# Substitutions in a minibinder against a Bacteroidota cell division inhibitor

The target was a cell division inhibitor from Bacteroidota.

Target sequence: MKIYRLHTKQNLPISKETAWSFLSDPKNLKTITPDYMSFDILSGADRKMFPGQIIQYIVTPILGIKTKWVTEITHVVEDEYFVDEQRFGPYSLWHHKHFIKEIEGGVEMEDIIDYKIPFGWIGQLMHPILVKPKLDEIFAYRRKKLIELFGEFK

Starting binder sequence: QEIFLLYALARTVQFLLDYYAGELSDEEVEDRAELLNRAAQRLSDEEKERFAERLREILHADDIREAVQEIFDEYGFNEAFDERFREYVRRR

Backbone model:
Amino acid sequence: MKIYRLHTKQNLPISKETAWSFLSDPKNLKTITPDYMSFDILSGADRKMFPGQIIQYIVTPILGIKTKWVTEITHVVEDEYFVDEQRFGPYSLWHHKHFIKEIEGGVEMEDIIDYKIPFGWIGQLMHPILVKPKLDEIFAYRRKKLIELFGEFK
Amino acid sequence: QEIFLLYALARTVQFLLDYYAGELSDEEVEDRAELLNRAAQRLSDEEKERFAERLREILHADDIREAVQEIFDEYGFNEAFDERFREYVRRR
């Protein structure tokens, strides 16, 4: 049973506090996610981020099918990083670390996702066919949208 | 043996659609996934590559449920065939 990793970095010409304020608010996730994902927050996003926070939403990540996703925010260090984990959803493992590091001229945002696809060998086939291409597309969109919002790093 | 590969393929797609639609209980998910993974264990490396290629084609069809139904209709897959498939999977 294979655990996959998505690891991306992006530099933006903004303060650490601006990056944190944007990334730590679940409502902003919709603005950097493709429209076809149909991100719809059902509950849990009405407070400042804290460890133990449960967020429920509907997304359309695979095959055009609406799927319930339940996230727990497990770790929060303000202005530095937070971790969200799937408690209920399409993956057998989903562990997403979000890091913000101050650099000369702005911030480096780093995302590390460790994930596992259910169903044994069937899940391993789905990874190159659907899951990885879809995740790559989502993060490519996110990268472009963040540049539109905050500018290109130089 | 090829016919069993095609059946396993069609049932795998149905399983994925039913699962993501939230139509299956936890027990149904476990049972169907176990059967299909056992079927996959009988495939040679070449058959697994062919299975993956055909799976990609079906999952990118304009209407995935229709594509699967056409396979069922073309080959006459029914309850009797399903029983033969399950017996094939159980053999060593």

All structures and binding outcomes described here were computed, and none was measured experimentally.

## The target surfaces around Trp121 and Ile65

The first variant combined N37L and F51M, and the consequence was greatly weakened predicted binding. In the starting design, Asn37 on binder helix 2 hydrogen-bonded to the target backbone at Phe119, Trp121 and Ile122, where a loop runs into a helix. Phe51, on binder helix 3, lay against target Trp121 and Leu125. The variant could not be placed reliably on the target, so its contacts were unknown. A leucine side chain cannot form hydrogen bonds, and methionine lacks the flat, rigid face of phenylalanine, so either substitution could have contributed. The starting sequence remained the working design.

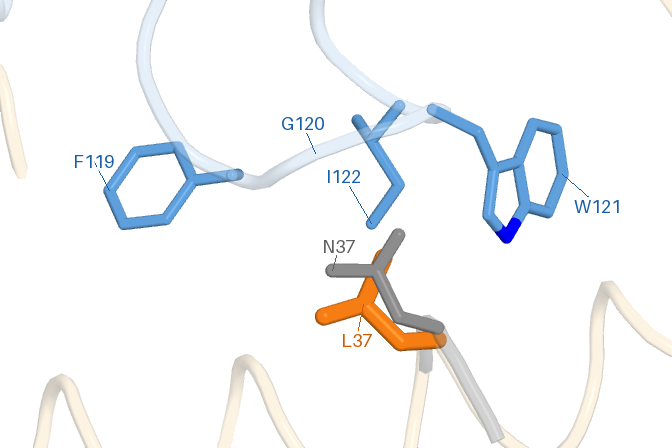
Close-up of N37L, with the old side chain in gray, the new one in orange and target Phe119, Gly120, Trp121 and Ile122 in blue. The close-ups each come from a single predicted structure, whose polar contacts are dashed; the text follows the consensus of the predictions, so the two can differ.

When Y20R was introduced, the computed verdict for binding was severe impairment. Tyr20, on binder helix 1, had rested among target Ile62, Ile65, Pro90 and Met126, all of them nonpolar. With arginine there, no dependable bound arrangement emerged. A charged group is costly to remove from water, and this patch probably offered nothing to compensate for burying one. The substitution was discarded.

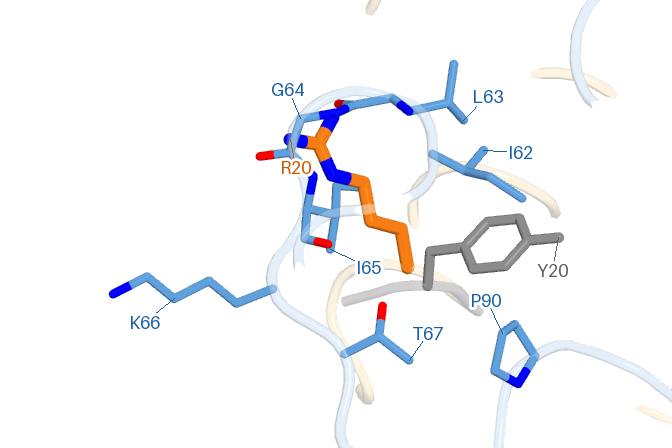
Close-up of Y20R, with the variant laid onto the earlier design's pose, beside target residues Ile62 to Thr67 and Pro90.

Relative to the working design, N37F was predicted to bind far worse. The hydrogen bonds from binder Asn37 to the target backbone were no longer possible, and the position of the binder on the target was again uncertain. Because binder Phe51 was untouched, this variant showed that replacing Asn37 could be damaging by itself. Backbone groups at the start of a helix often lack partners within their own chain, which may explain why a small amide suited this site better than a bulky nonpolar ring. Asn37 was kept.

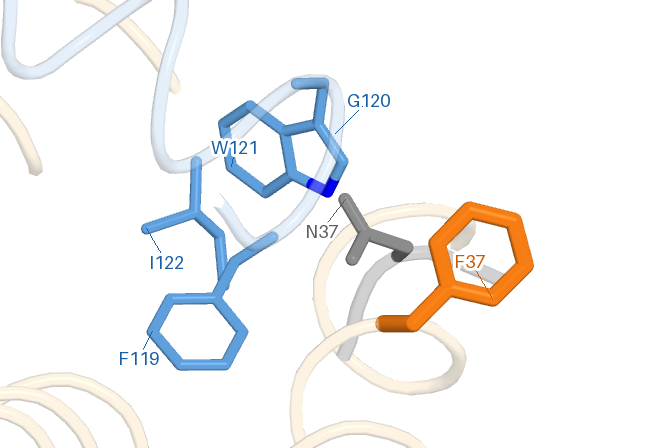
Close-up of N37F beside target Phe119, Gly120, Trp121 and Ile122.

The outcome of Y20L was a gain in predicted binding. Binder Leu20 kept the tyrosine's contacts with target Ile62 and Ile65, gave up Pro90 and Met126, and reached Leu63, while its backbone formed a hydrogen bond to target Thr67. Next to it, binder Tyr19 now touched target Pro90 and hydrogen-bonded to its backbone. Target Phe119 gained a contact with binder Ala33 and lost one with binder Leu16. The smaller, branched side chain seemed to fit the aliphatic patch in a way that let helix 1 settle more favorably. Y20L was carried into the working design.

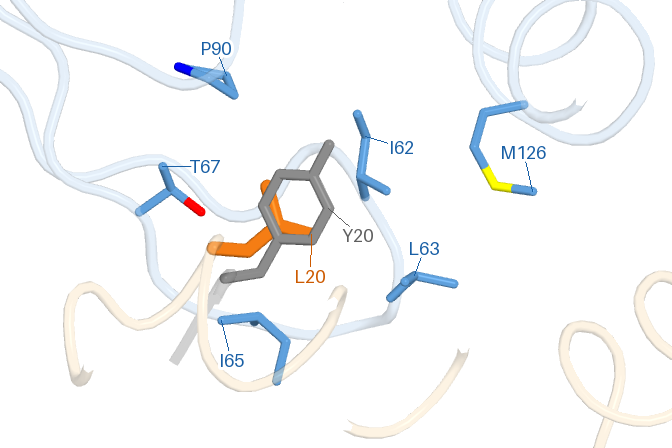
Close-up of Y20L among target Ile62, Leu63, Ile65, Thr67, Pro90 and Met126.

The consequence of K48L was weakened binding in the model. Lys48, on binder helix 3, had lain against target Trp121, whereas leucine only grazed that ring. Binder Phe51 also lost its contact with the tryptophan, and target Leu63 was now met by binder Leu16 and no longer by Leu20. Although lysine is charged at its tip, its long hydrocarbon stem can cover an aromatic face, and the shorter leucine probably lacked the reach. Lys48 was retained.

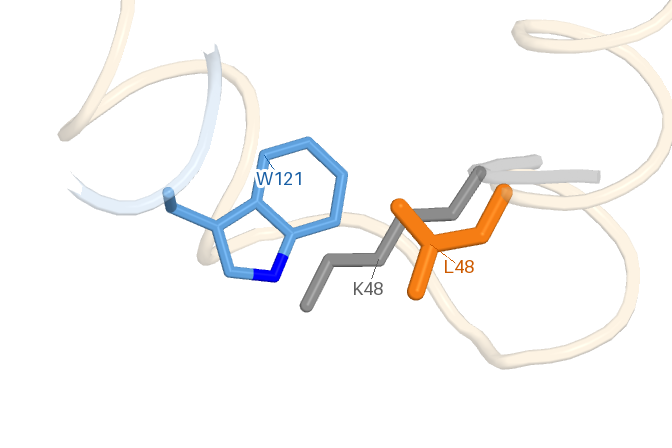
Close-up of K48L beside target Trp121.

With L20M introduced, the predicted verdict for binding was impairment. Binder Met20 touched target Ile65, Thr67 and Pro90, but lacked the leucine's contacts with Ile62 and Leu63 and its backbone hydrogen bond to Thr67. Binder Leu55 also drew away from target Met126. Leucine had thus outperformed both tyrosine and methionine, which suggested that a compact, branched shape mattered here in addition to hydrophobicity. The working design kept Leu20.

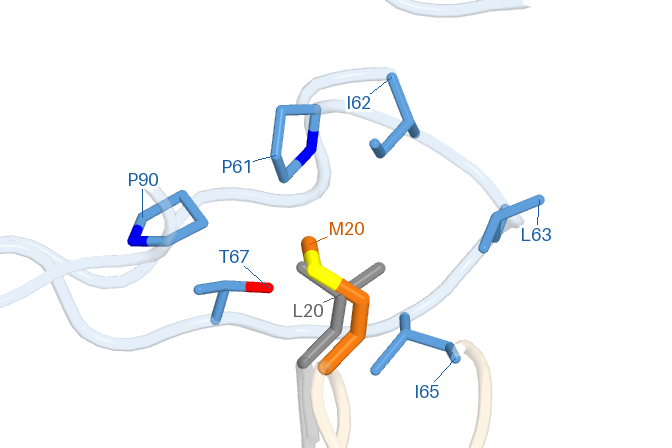
Close-up of L20M among target Pro61, Ile62, Leu63, Ile65, Thr67 and Pro90.

## Binder helix 3 and the target helix

Relative to the working design, a variant carrying Y19E and L55Y was expected to bind far worse. On binder helix 1, Glu19 still touched target Phe119, but lost both the packing and the hydrogen bond that Tyr19 had made with target Pro90. On binder helix 3, Tyr55 met the same target residues as the leucine had: Leu125, Met126 and Ile129. Among other shifts, binder Leu20 lost target Ile62 and the hydrogen bond to Thr67, while binder Phe15 gained target Ile122. A carboxylate beside nonpolar residues and a crowded ring at position 55 were both plausible causes, and the variant could not separate them. Neither substitution was adopted.

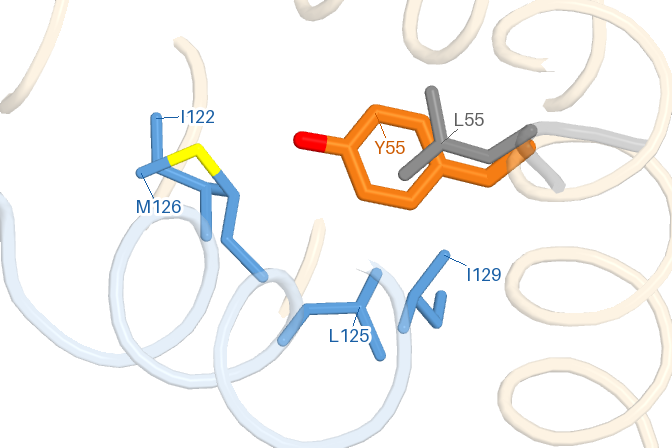
Close-up of L55Y beside target Ile122, Leu125, Met126 and Ile129.

The outcome of E46D was no real change in predicted binding. Position 46 lay on binder helix 3, and neither glutamate nor aspartate made a persistent contact with the target. Shortening a side chain outside the interface while keeping its charge presumably left the binding surface undisturbed. The working design stayed as it was, with Glu46.

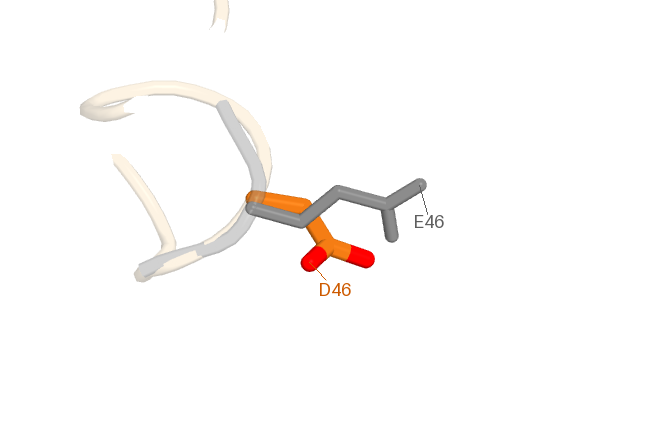
Close-up of E46D, with no target residue near enough to be drawn.

Together, N37R and F51Y had the consequence of sharply weakened predicted binding. Binder Arg37 found no lasting partner on the target, so the hydrogen bonds to the backbone of Phe119, Trp121 and Ile122 disappeared. Binder Tyr51 stayed against target Leu125 but no longer met Trp121, and binder Tyr19 picked up a contact with target Pro118. Arginine can donate hydrogen bonds, so its failure to replace those of asparagine suggested that length and geometry mattered as well as polarity. The share of the loss due to F51Y remained unknown, and both substitutions were dropped.

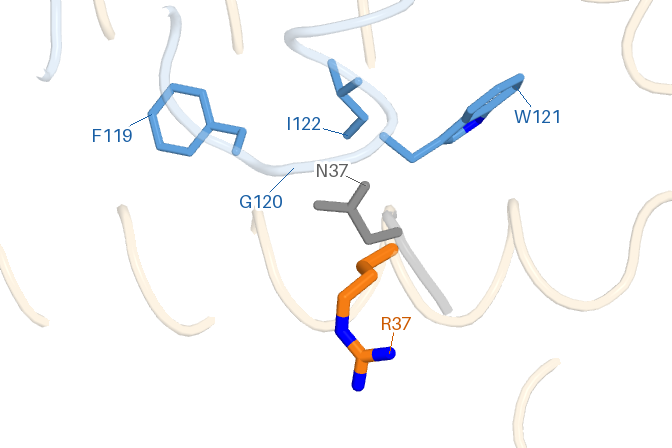
Close-up of N37R beside target Phe119, Gly120, Trp121 and Ile122.

When R56L was introduced, the modelled verdict for binding was strong impairment. Arg56, on binder helix 3, had leaned on target Ile129, which leucine scarcely reached. As at binder position 48, a long charged side chain may have supplied packing that a shorter nonpolar one could not. This small change in contacts did not, however, explain the size of the loss. Arg56 was kept.

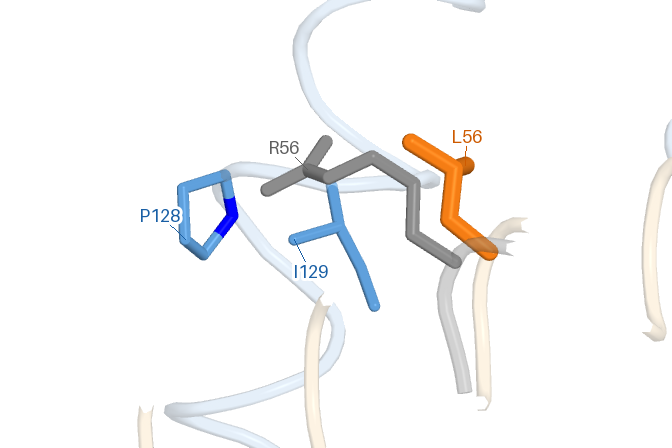
Close-up of R56L beside target Pro128 and Ile129.

## Binder helices 1 and 2 around target Phe119 and Ile122

Relative to the working design, the combination of T12K and R65L was predicted to bind much worse. Thr12, on binder helix 1, had touched target Ile122, whereas Arg65, on binder helix 4, had no regular contact with the target. The modelled complex was too uncertain for new contacts to be read. A long, charged lysine pressed against an isoleucine was the more obvious suspect, although an effect of R65L on the binder's own fold could not be excluded. Neither was carried forward.

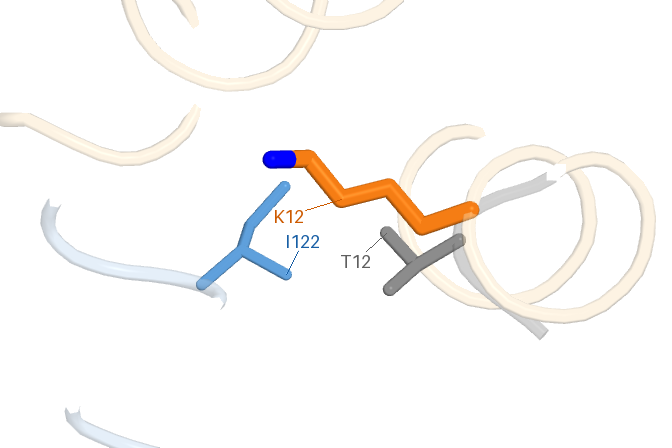
Close-up of T12K, with the variant laid onto the earlier design's pose, beside target Ile122.

The outcome of L16W with Y19F was a gain in computed binding. Leu16, on binder helix 1, had touched only target Met126. Trp16 kept that contact, extended across target Ile117, Pro118, Phe119 and Gly123, and hydrogen-bonded to the backbone of Ile122. Binder Phe19 remained against target Pro90 and Phe119, without the tyrosine's hydrogen bond. Elsewhere, binder Phe15 and Leu43 gained target Ile122 and Trp121, respectively, and binder Leu55 lost target Met126.

The indole probably filled space beside the target glycine, which has no side chain, while offering its NH to the backbone. The contacts therefore pointed toward Trp16, but neither substitution was tested alone. Both entered the working design.

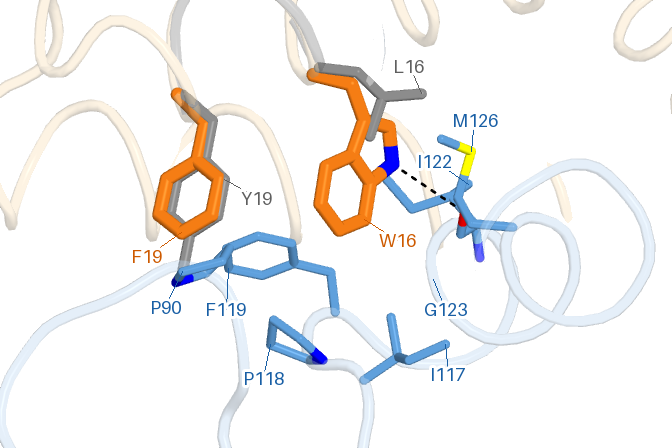
Close-up of L16W and Y19F among target Pro90, Ile117, Pro118, Phe119, Ile122, Gly123 and Met126.

The consequence of pairing L17A with L55K was much weaker predicted binding. Leu17, on binder helix 1, had covered target Leu63 and Ile65, which alanine only brushed. On binder helix 3, Lys55 kept target Ile129 but lost Leu125, and nearby binder Phe51 parted from target Trp121 and Leu125. Nonpolar packing was thus thinned on separate parts of the target, and either loss could have accounted for the result. Both leucines were retained.

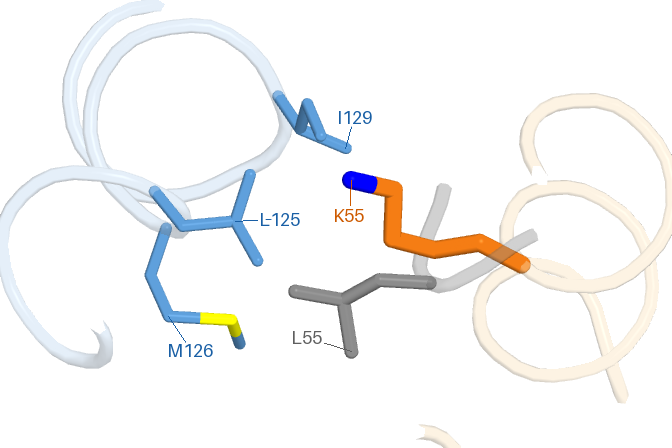
Close-up of L55K beside target Leu125, Met126 and Ile129.

When T12M and W16L were introduced together, the predicted verdict for binding was severe impairment. Binder Met12 touched target Ile122, as threonine had. Returning binder position 16 to leucine left it only target Met126, removing the wider packing and the hydrogen bond of the indole. Binder Leu55 regained target Met126, and binder Leu43 lost target Trp121. The result was consistent with an important role for Trp16, although the larger side chain at position 12 might also have carried a cost. The working design kept Thr12 and Trp16.

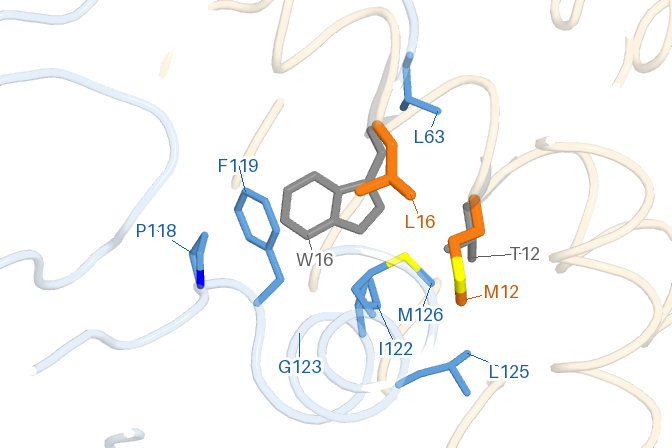
Close-up of W16L and T12M among target Leu63, Pro118, Phe119, Ile122, Gly123, Leu125 and Met126.

Relative to the working design, a variant with V29A and V89A was predicted to bind better. Ala29, on binder helix 2, touched target Phe119 just as valine had, and position 89, on binder helix 5, made no sustained target contact with either side chain. The only other change was that binder Leu43 lost target Trp121, so the contacts did not explain the gain. A smaller residue at position 29 may have left more room for the target's ring, or either substitution may have adjusted the packing of the binder's helices. Both were carried forward.

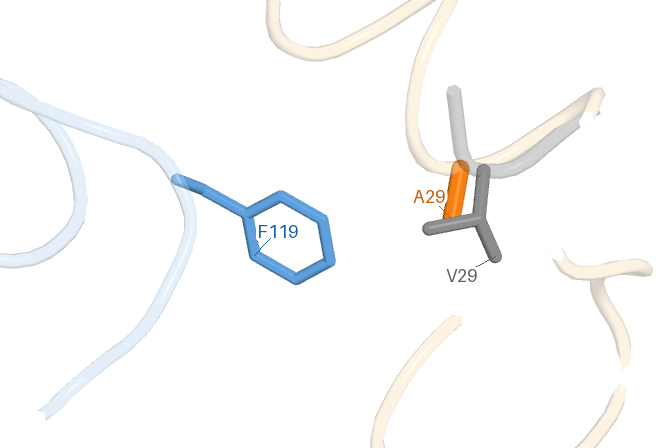
Close-up of V29A beside target Phe119.

## The interface as a whole

The best design overall carried L16W, Y19F, Y20L, V29A and V89A. It was predicted to bind far better than the starting design, and its interface was modelled with confidence.

Final binder sequence: QEIFLLYALARTVQFWLDFLAGELSDEEAEDRAELLNRAAQRLSDEEKERFAERLREILHADDIREAVQEIFDEYGFNEAFDERFREYARRR

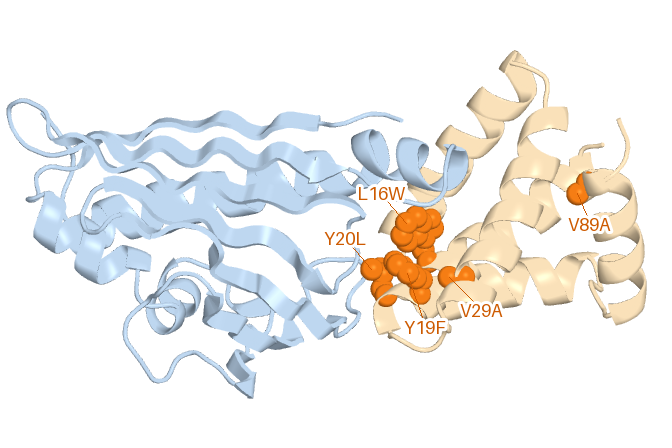
The whole final complex, with the target in pale blue, the binder in pale orange and the side chains that differ from the start as orange spheres.

The predictions favored a largely nonpolar binder surface with well-placed hydrogen bonds to the target backbone. On binder helix 1, this meant tryptophan at position 16, spanning target Ile117, Phe119, Gly123 and Met126, with aromatic residues at 15 and 19 against Phe119 and a small threonine at 12 beside Ile122. Leucines at binder positions 17 and 20 covered the target patch formed by Ile62, Leu63 and Ile65, and leucine was the best of the residues tried at 20.

On binder helix 2, the predictions favored asparagine at 37, bonded to the target backbone from Phe119 to Ile122, and every variant that replaced it fared far worse. Alanine at 29 was favored in combination with alanine at 89. On binder helix 3, Phe51 and Leu55 supplied nonpolar packing along target Trp121, Leu125 and Ile129, flanked by the long side chains of binder Lys48 and Arg56.

The predictions argued against exchanging those long side chains for leucine, and against arginine at binder position 20. Variants with a charge at binder position 12, 19 or 55, or with alanine at 17, were also disfavored, although each of these was tested only alongside another substitution. Greater hydrophobicity alone was not enough, and the preferred side chains appeared to be those whose reach, shape and hydrogen bonding matched their part of the target.